A tyrosine on a helix, with glutamates nearby and a loop close at hand, marks this site on a cytoplasmic protein from Paraburkholderia lacunae. The binder is a nanobody, numbered sequentially along its chain, as is the target. All structures and outcomes here are computed, and none has been confirmed by experiment.

Target sequence: MIEDRDLALEVSNRMLKINASIDDSIIFVQQHCSVEEIERFKMAMGEVMYKVFEEALIPIYKKHPDLVPKGQRVSGIND

Starting nanobody, the first running best: QVQLVESGGGLVQAGGTLKLSCAASGSISNIVRMAWYRQAPGKQRELVASIRISGSTEYADSVKGRFTISKDNAENTLYLRMNSLKPEDTAVYYCKAEKVFSVFLLSYWGQGTQVTVSS

Modelled complex:
């Protein structure tokens, strides 16, 4: 819920980069860790990534629906 | 590519019970949330219940205490147990899965299953 569209776009891009870095870390864990460690890490980081969507990205997209990246479905907006 | 197939819908009298199932298949890793939505004729699709990968649940106020969402991780199947059904619960019920992949939140929907509650 950032009023200025250009600032909202910049913030949304920064949040997406954070989730991309978390996803890269999950990939690293999958390649190097035990099955049990992978499961725990994916579960924990899946929650973190979803909270970034829920607390930051979804509110921004509700205010500025045109900022939703092409090919992404956001519940209650373009799904 | 996630495929969702709902089952368990049907005709039931008011006060009755139904259990809906949603079988998930395909590329189902990284699913972080699953949910049931419903849509009555002429109405917007509404959230009924959701469950996150952590096990945390959310319910619409209209179904709290009557409906229970659960997931069997071994079978990759989402359930909705519906007790004390009312005519206003009549709708097509849809299963939804949300998958986080890189920078995307991807949504997948099932085809829906009809629930009809007669008085």
């Amino acid at each position: 819920m950032i009023e200025d569209r250009d600032l909202a776009l910049e913030v949304s891009n920064r949040m997406l980069k954070i989730n991309a870095s978390i996803d890269d870390s999950i990939i690293f864990v999958q390649q190097h860790c035990s099955v049990e460690e992978i499961e725990r890490f994916k579960m924990a980081m899946g929650e973190v990534m979803y909270k970034v969507f829920e607390e930051a990205l979804i509110p921004i997209y509700k205010k500025h629906p045109d900022l939703v990246p092409k090919g992404q479905r956001v519940s209650g907006i373009n799904d | 590519q996630v495929q969702l197939v709902e089952s368990g819908g049907g005709l039931v009298q008011a006060g009755g019970t139904l259990k809906l199932s949603c079988a998930a298949s395909g590329s189902i890793s990284n699913i972080v949330r699953m949910a049931w939505y419903r849509q009555a004729p002429g109405k917007q699709r509404e959230l009924v219940a959701s469950i996150r990968i952590s096990g945390s649940t959310e319910y619409a106020d209209s179904v709290k205490g009557r409906f229970t969402i659960s997931k069997d991780n071994a079978e990759n199947t989402l359930y909705l147990r519906m007790n004390s059904l009312k005519p206003e619960d009549t709708a097509v019920y849809y299963c939804k899965a949300e998958k986080v992949f890189s920078v995307f939140l991807l949504s997948y929907w099932g085809q829906g299953t009809q629930v009809t509650v007669s008085s």

## Design 1

True or false: Val32→Thr with Leu105→Gln is predicted to strengthen binding.

Prediction: False; binding gets weaker. In the starting nanobody, Val32 of CDR1 rests against the target's Gly46 and Tyr50, while Leu105 of CDR3 touches Phe53 and shares a backbone hydrogen bond with Arg73. The variant has no reliable pose. Both substitutions put polar groups at hydrophobic contacts, so either could be responsible.

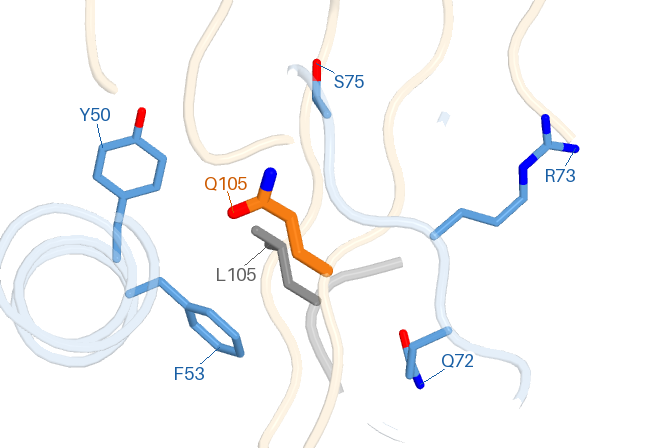
Leu105→Gln near the target's Tyr50, Phe53 and Arg73, with the old side chain gray, the new one orange and target residues blue. In every panel, a dashed line is a polar contact in that particular model; the text counts only contacts that most of the models share.

## Design 2

I need predicted binding at least as good as the running best. Does Arg52→Gly with Lys96→Asp clear that bar?

Prediction: No, it falls short. Arg52 in CDR2 forms salt bridges with the target's Glu47 and Glu54, and Lys96 in CDR3 pairs with Asp79 and hydrogen-bonds to Ser75. Removing one positive charge and reversing the other plausibly spoils this match, though the new pose is uncertain.

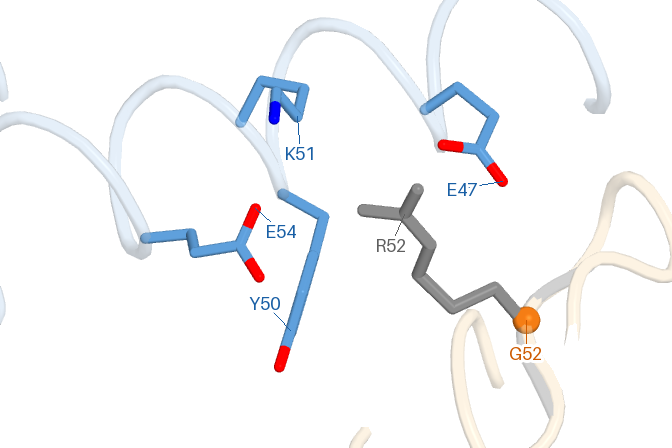
Arg52→Gly, laid onto the earlier pose, near the target's Glu47, Tyr50, Lys51 and Glu54.

## Design 3

With Ser107→Thr, would the modelled binder hold the target more firmly?

Prediction: No, about as firmly as before. Ser107 in CDR3 lies against the target's Arg73, which threonine only grazes. Another small, neutral hydroxyl side chain seems acceptable, but it is not kept.

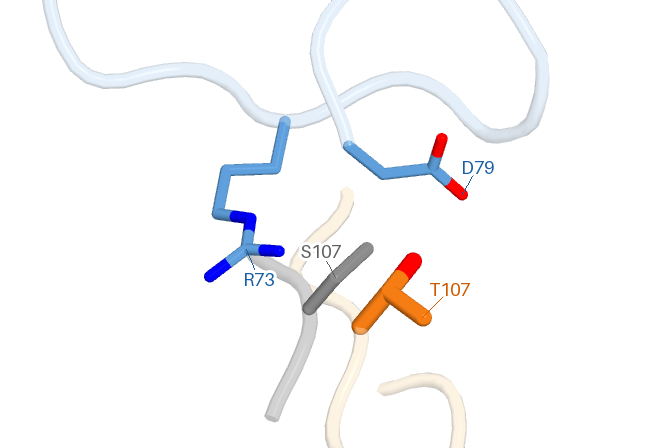
Ser107→Thr beside the target's Arg73 and Asp79.

## Design 4

Would one anticipate the Ser102→Asp variant to bind less well than the running best?

Prediction: Yes, weaker binding is anticipated. Ser102 in CDR3 just brushes the target's Asp23 and Met49. Aspartate yields no dependable pose, perhaps because Asp23 repels it.

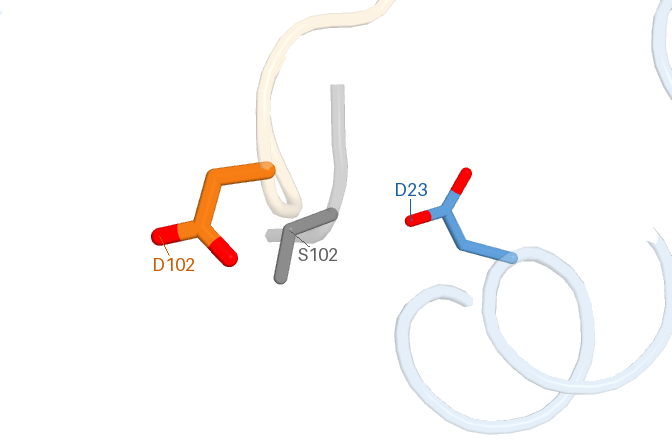
Ser102→Asp beside the target's Asp23.

## Design 5

True or false: Ser102→Tyr with Leu105→Ile is expected to strengthen binding.

Prediction: False; binding weakens. A bulky ring replaces the small serine near the target's Asp23, and the side chain against Phe53 now branches closer to the backbone. Crowding is possible, but the pose is unresolved and this pair cannot separate the two effects.

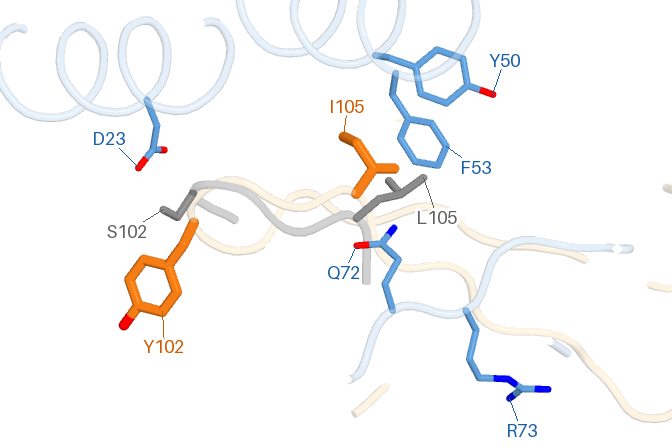
Leu105→Ile and Ser102→Tyr near the target's Asp23, Tyr50 and Phe53.

## Design 6

Does Ser107→Asp meet the bar of the running best in predicted binding?

Prediction: No, it falls below it. Serine's contact with the target's Arg73 might suggest room for a salt bridge, but the variant finds no convincing pose. The same target loop carries Asp79, which may repel the new charge.

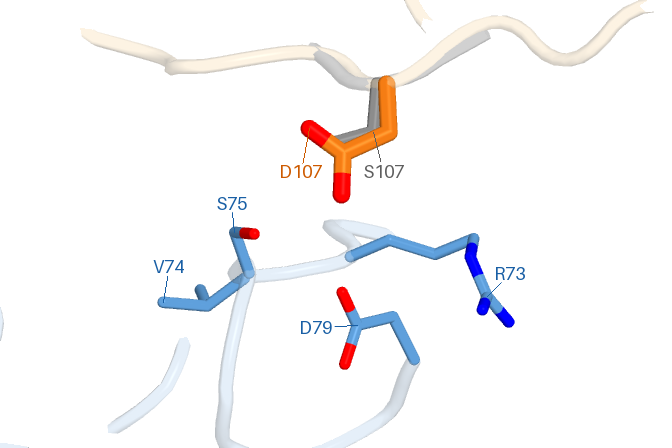
Ser107→Asp near the target's Arg73, Ser75 and Asp79.

## Design 7

Given Leu106→Phe, would the binder be expected to grip more firmly?

Prediction: No, about as firmly, although the pose is doubtful. Leu106 in CDR3 scarcely reaches the target's Gly71, so a larger hydrophobe may have little to gain or lose. Leucine stays.

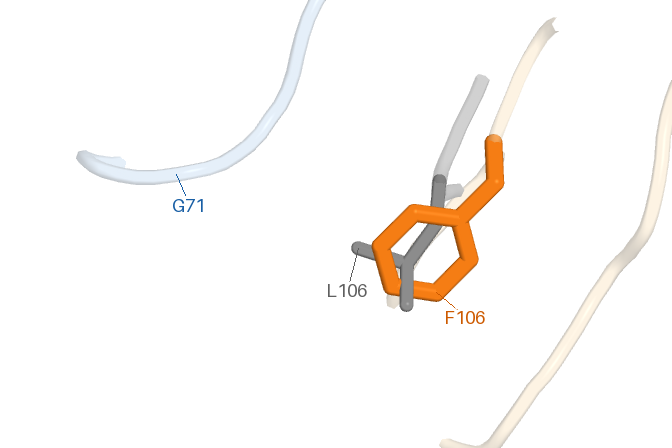
Leu106→Phe near the target's Gly71.

## Design 8

Should one anticipate weaker binding from Val103→Thr with Leu105→Ile?

Prediction: No; one would anticipate better binding. In CDR3, Thr103 keeps valine's contact with the target's Leu16 but loses Ala20. Ile105 retains leucine's contacts, adds Tyr50, Val74 and Ser75, and makes a new backbone hydrogen bond with Ser75. The binder's Val100 also settles against Gly46 and Tyr50, while its Arg33 stops hydrogen-bonding to Tyr50.

Isoleucine appears to connect the target's helix and loop, though the credit belongs to the pair, which joins the running best. In hindsight, tyrosine is the likelier problem in design 5.

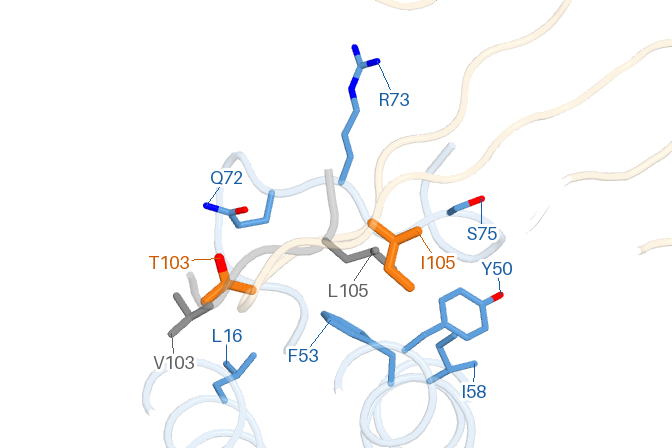
Leu105→Ile and Val103→Thr near the target's Leu16, Tyr50, Phe53 and Ser75.

## Design 9

True or false: on this new background, Ser107→Asp improves predicted binding.

Prediction: False; binding declines. Ser107 now lightly touches the target's Ser75 and Asp79, and aspartate again leaves the pose uncertain. Repulsion from Asp79 would fit both attempts.

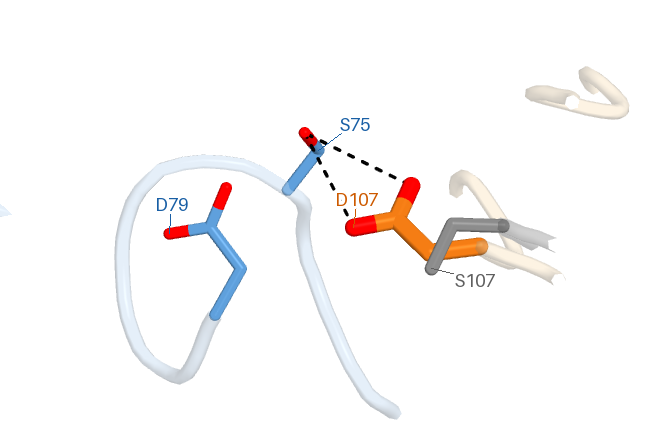
Ser107→Asp beside the target's Ser75 and Asp79.

## Design 10

I need to match the running best in modelled binding. Does Phe101→Ser with Ile105→Leu suffice?

Prediction: No, it falls short. At CDR3 position 101, either side chain only skims the target's Asn19, Met49 and Phe53. Leucine at 105 gives up Val74 and the backbone bond to Arg73, and the binder's Ser102 loses its backbone bond to Asn19. Gains elsewhere apparently do not compensate. This supports isoleucine, though losing the phenylalanine may also matter.

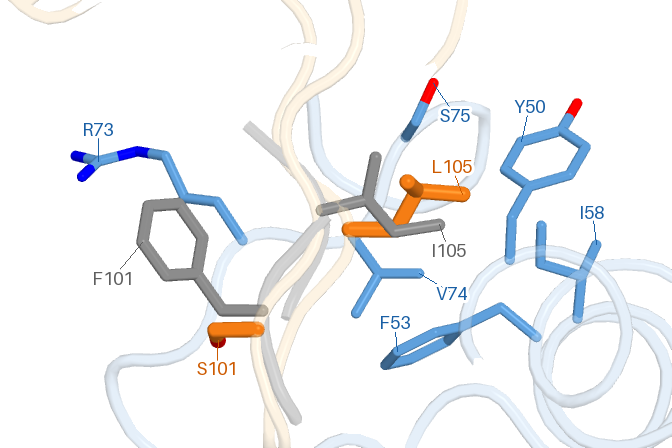
Ile105→Leu and Phe101→Ser near the target's Tyr50, Phe53, Arg73 and Val74.

## Design 11

With Ser102→Pro, would the predicted hold be firmer?

Prediction: Yes, much firmer. Proline preserves serine's packing and backbone hydrogen bond with the target's Asn19, and also nestles against Asp23 and Met49. Its compact, uncharged ring may fit where aspartate and tyrosine seem not to, while stiffening CDR3. Pro102 is carried forward.

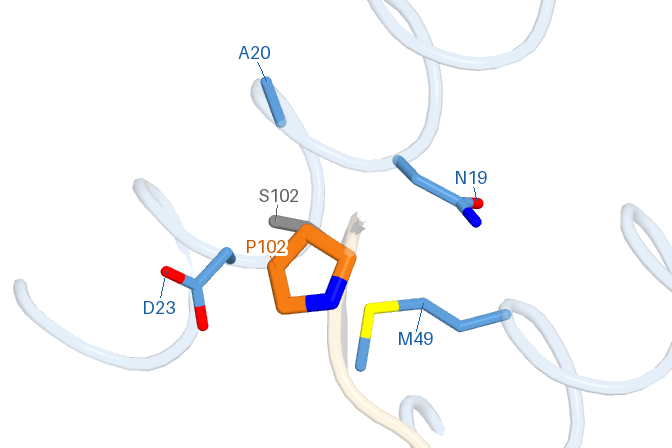
Ser102→Pro among the target's Asn19, Ala20, Asp23 and Met49.

## Design 12

Would one expect Ile31→Leu to bind less well than the running best?

Prediction: No, comparable binding is expected. Neither side chain at this CDR1 position makes lasting contact with the target, which probably explains the indifference. Isoleucine stays.

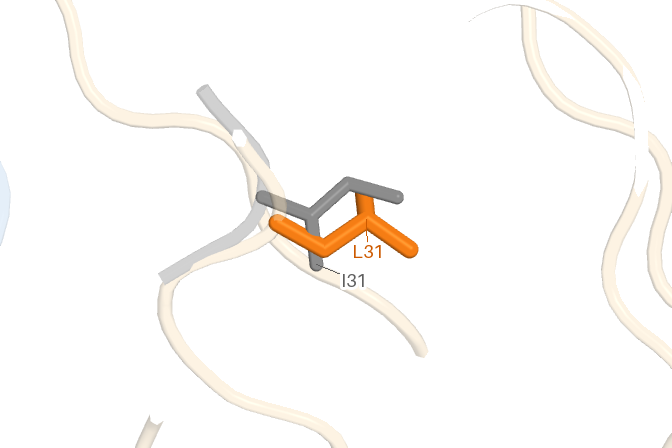
Ile31→Leu, with no target residue close enough to be drawn.

## Design 13

True or false: Arg52→Ser strengthens computed binding.

Prediction: False; binding gets weaker. Arginine bridges the target's Glu47 and Glu54 and lies against Tyr50, whereas serine hardly reaches Glu47. This lone substitution suggests that arginine's length and charge are worth its proximity to the target's positive Lys51.

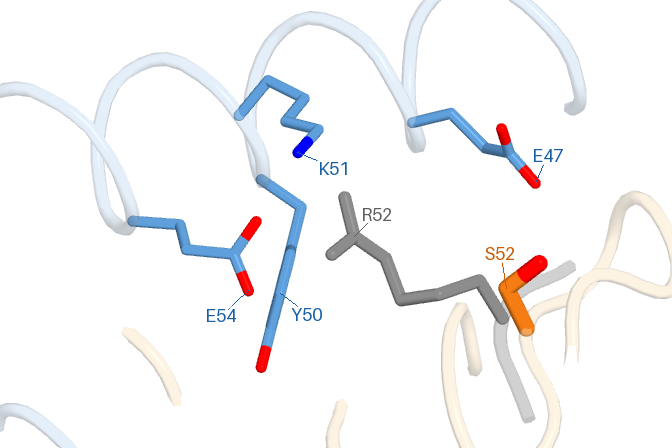
Arg52→Ser near the target's Glu47, Tyr50, Lys51 and Glu54.

## Design 14

Does Phe104→Met with Ile105→Phe clear the running best's bar for predicted binding?

Prediction: No, it falls far short. Phe104 in CDR3 leans on the target's Gln72, and Ile105 sits among Tyr50, Phe53, Val74 and Ser75. No trustworthy pose emerges. A ring at 105 may be too large, but methionine's part is not isolated.

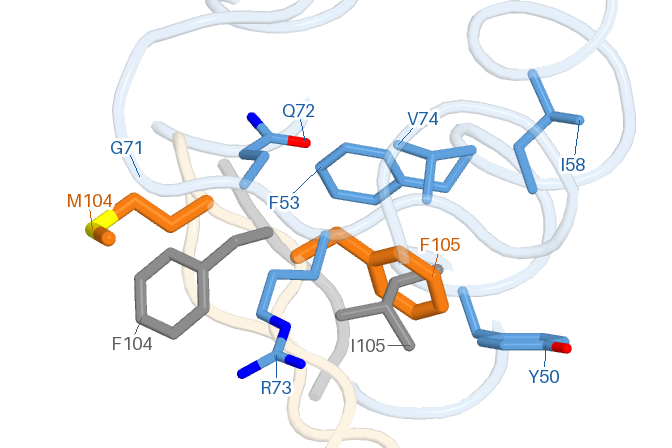
Ile105→Phe and Phe104→Met near the target's Tyr50, Phe53, Gln72 and Val74.

## Design 15

Given Phe104→Thr, would the modelled binder hold on more firmly?

Prediction: Yes, far more firmly. Threonine still lies against the target's Gln72, but adds hydrogen bonds to it and to the backbone of Arg73, which phenylalanine's side chain cannot make. The binder's Thr103 loses its contacts with Leu16 and Gln72. This polar loop seems to prefer a small hydrogen-bonding partner, and Thr104 joins the running best.

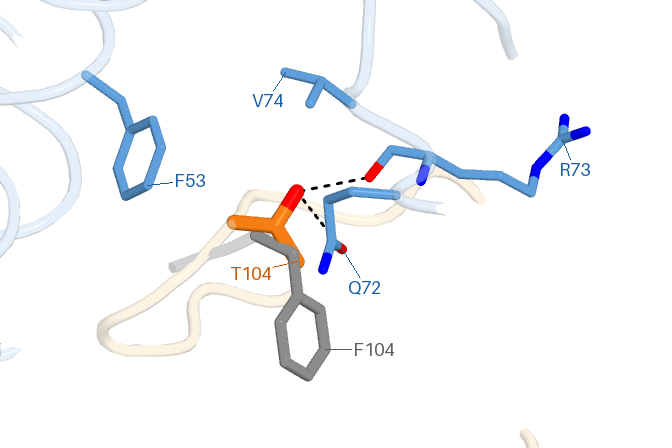
Phe104→Thr near the target's Phe53, Gln72, Arg73 and Val74.

## Design 16

Would one anticipate poorer binding from Glu98→Leu?

Prediction: Yes, weaker binding is anticipated. Glu98 in CDR3 both touches and hydrogen-bonds to the target's Tyr50 and Ser75, while leucine keeps only the packing against Tyr50. The binder's Arg52 also loses Tyr50 and Glu47, the latter pairing with its Arg33 instead. Glutamate's polar links probably help organize this region, so it stays.

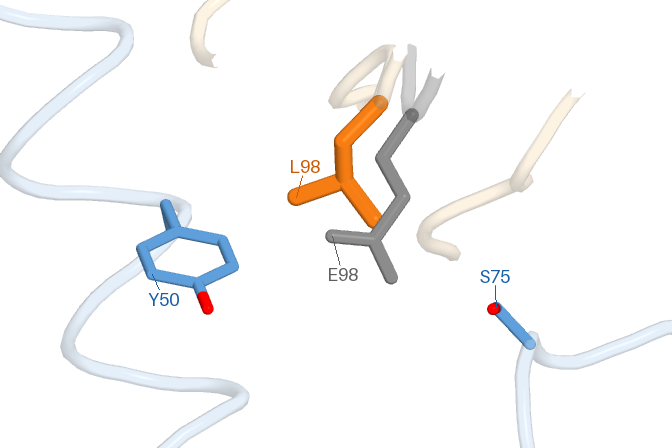
Glu98→Leu beside the target's Tyr50 and Ser75.

## What the target wants

The overall best is design 15, carrying Ser102→Pro, Val103→Thr, Phe104→Thr and Leu105→Ile. It has a confidently modelled interface and is predicted to bind far better than the start.

Final sequence: QVQLVESGGGLVQAGGTLKLSCAASGSISNIVRMAWYRQAPGKQRELVASIRISGSTEYADSVKGRFTISKDNAENTLYLRMNSLKPEDTAVYYCKAEKVFPTTILSYWGQGTQVTVSS

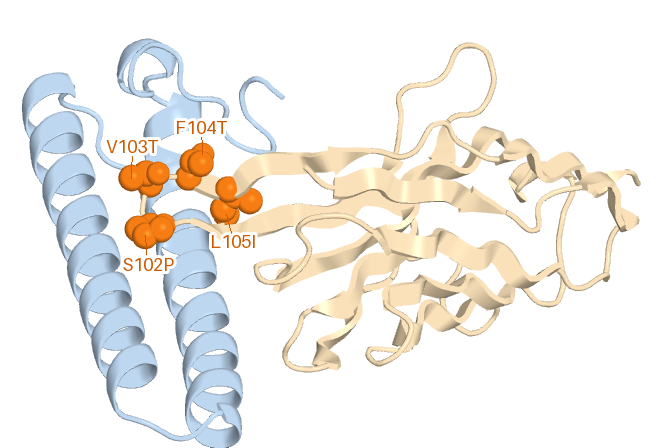
The final complex, with the target pale blue, the binder pale orange and side chains that differ from the start as orange spheres.

The predictions favor surrounding the target's Tyr50 with modest hydrophobic side chains, the binder's Val32, Val100 and Ile105, with the last also reaching Phe53 and bonding through its backbone to Ser75. They favor the binder's Arg52 across Glu47 and Glu54, and its compact Pro102 against Asn19, Asp23 and Met49. Toward the target's loop they favor hydrogen-bonding side chains: Glu98 linking Tyr50 to Ser75, Thr104 meeting Gln72 and Arg73, and Lys96 and Ser107 meeting Ser75.

They disfavor aspartate at binder positions 102 and 107, shortening Arg52, and replacing Glu98 with leucine. Aromatic rings at 102 or 105 and glutamine at 105 also look unfavorable, though each appears only alongside another substitution.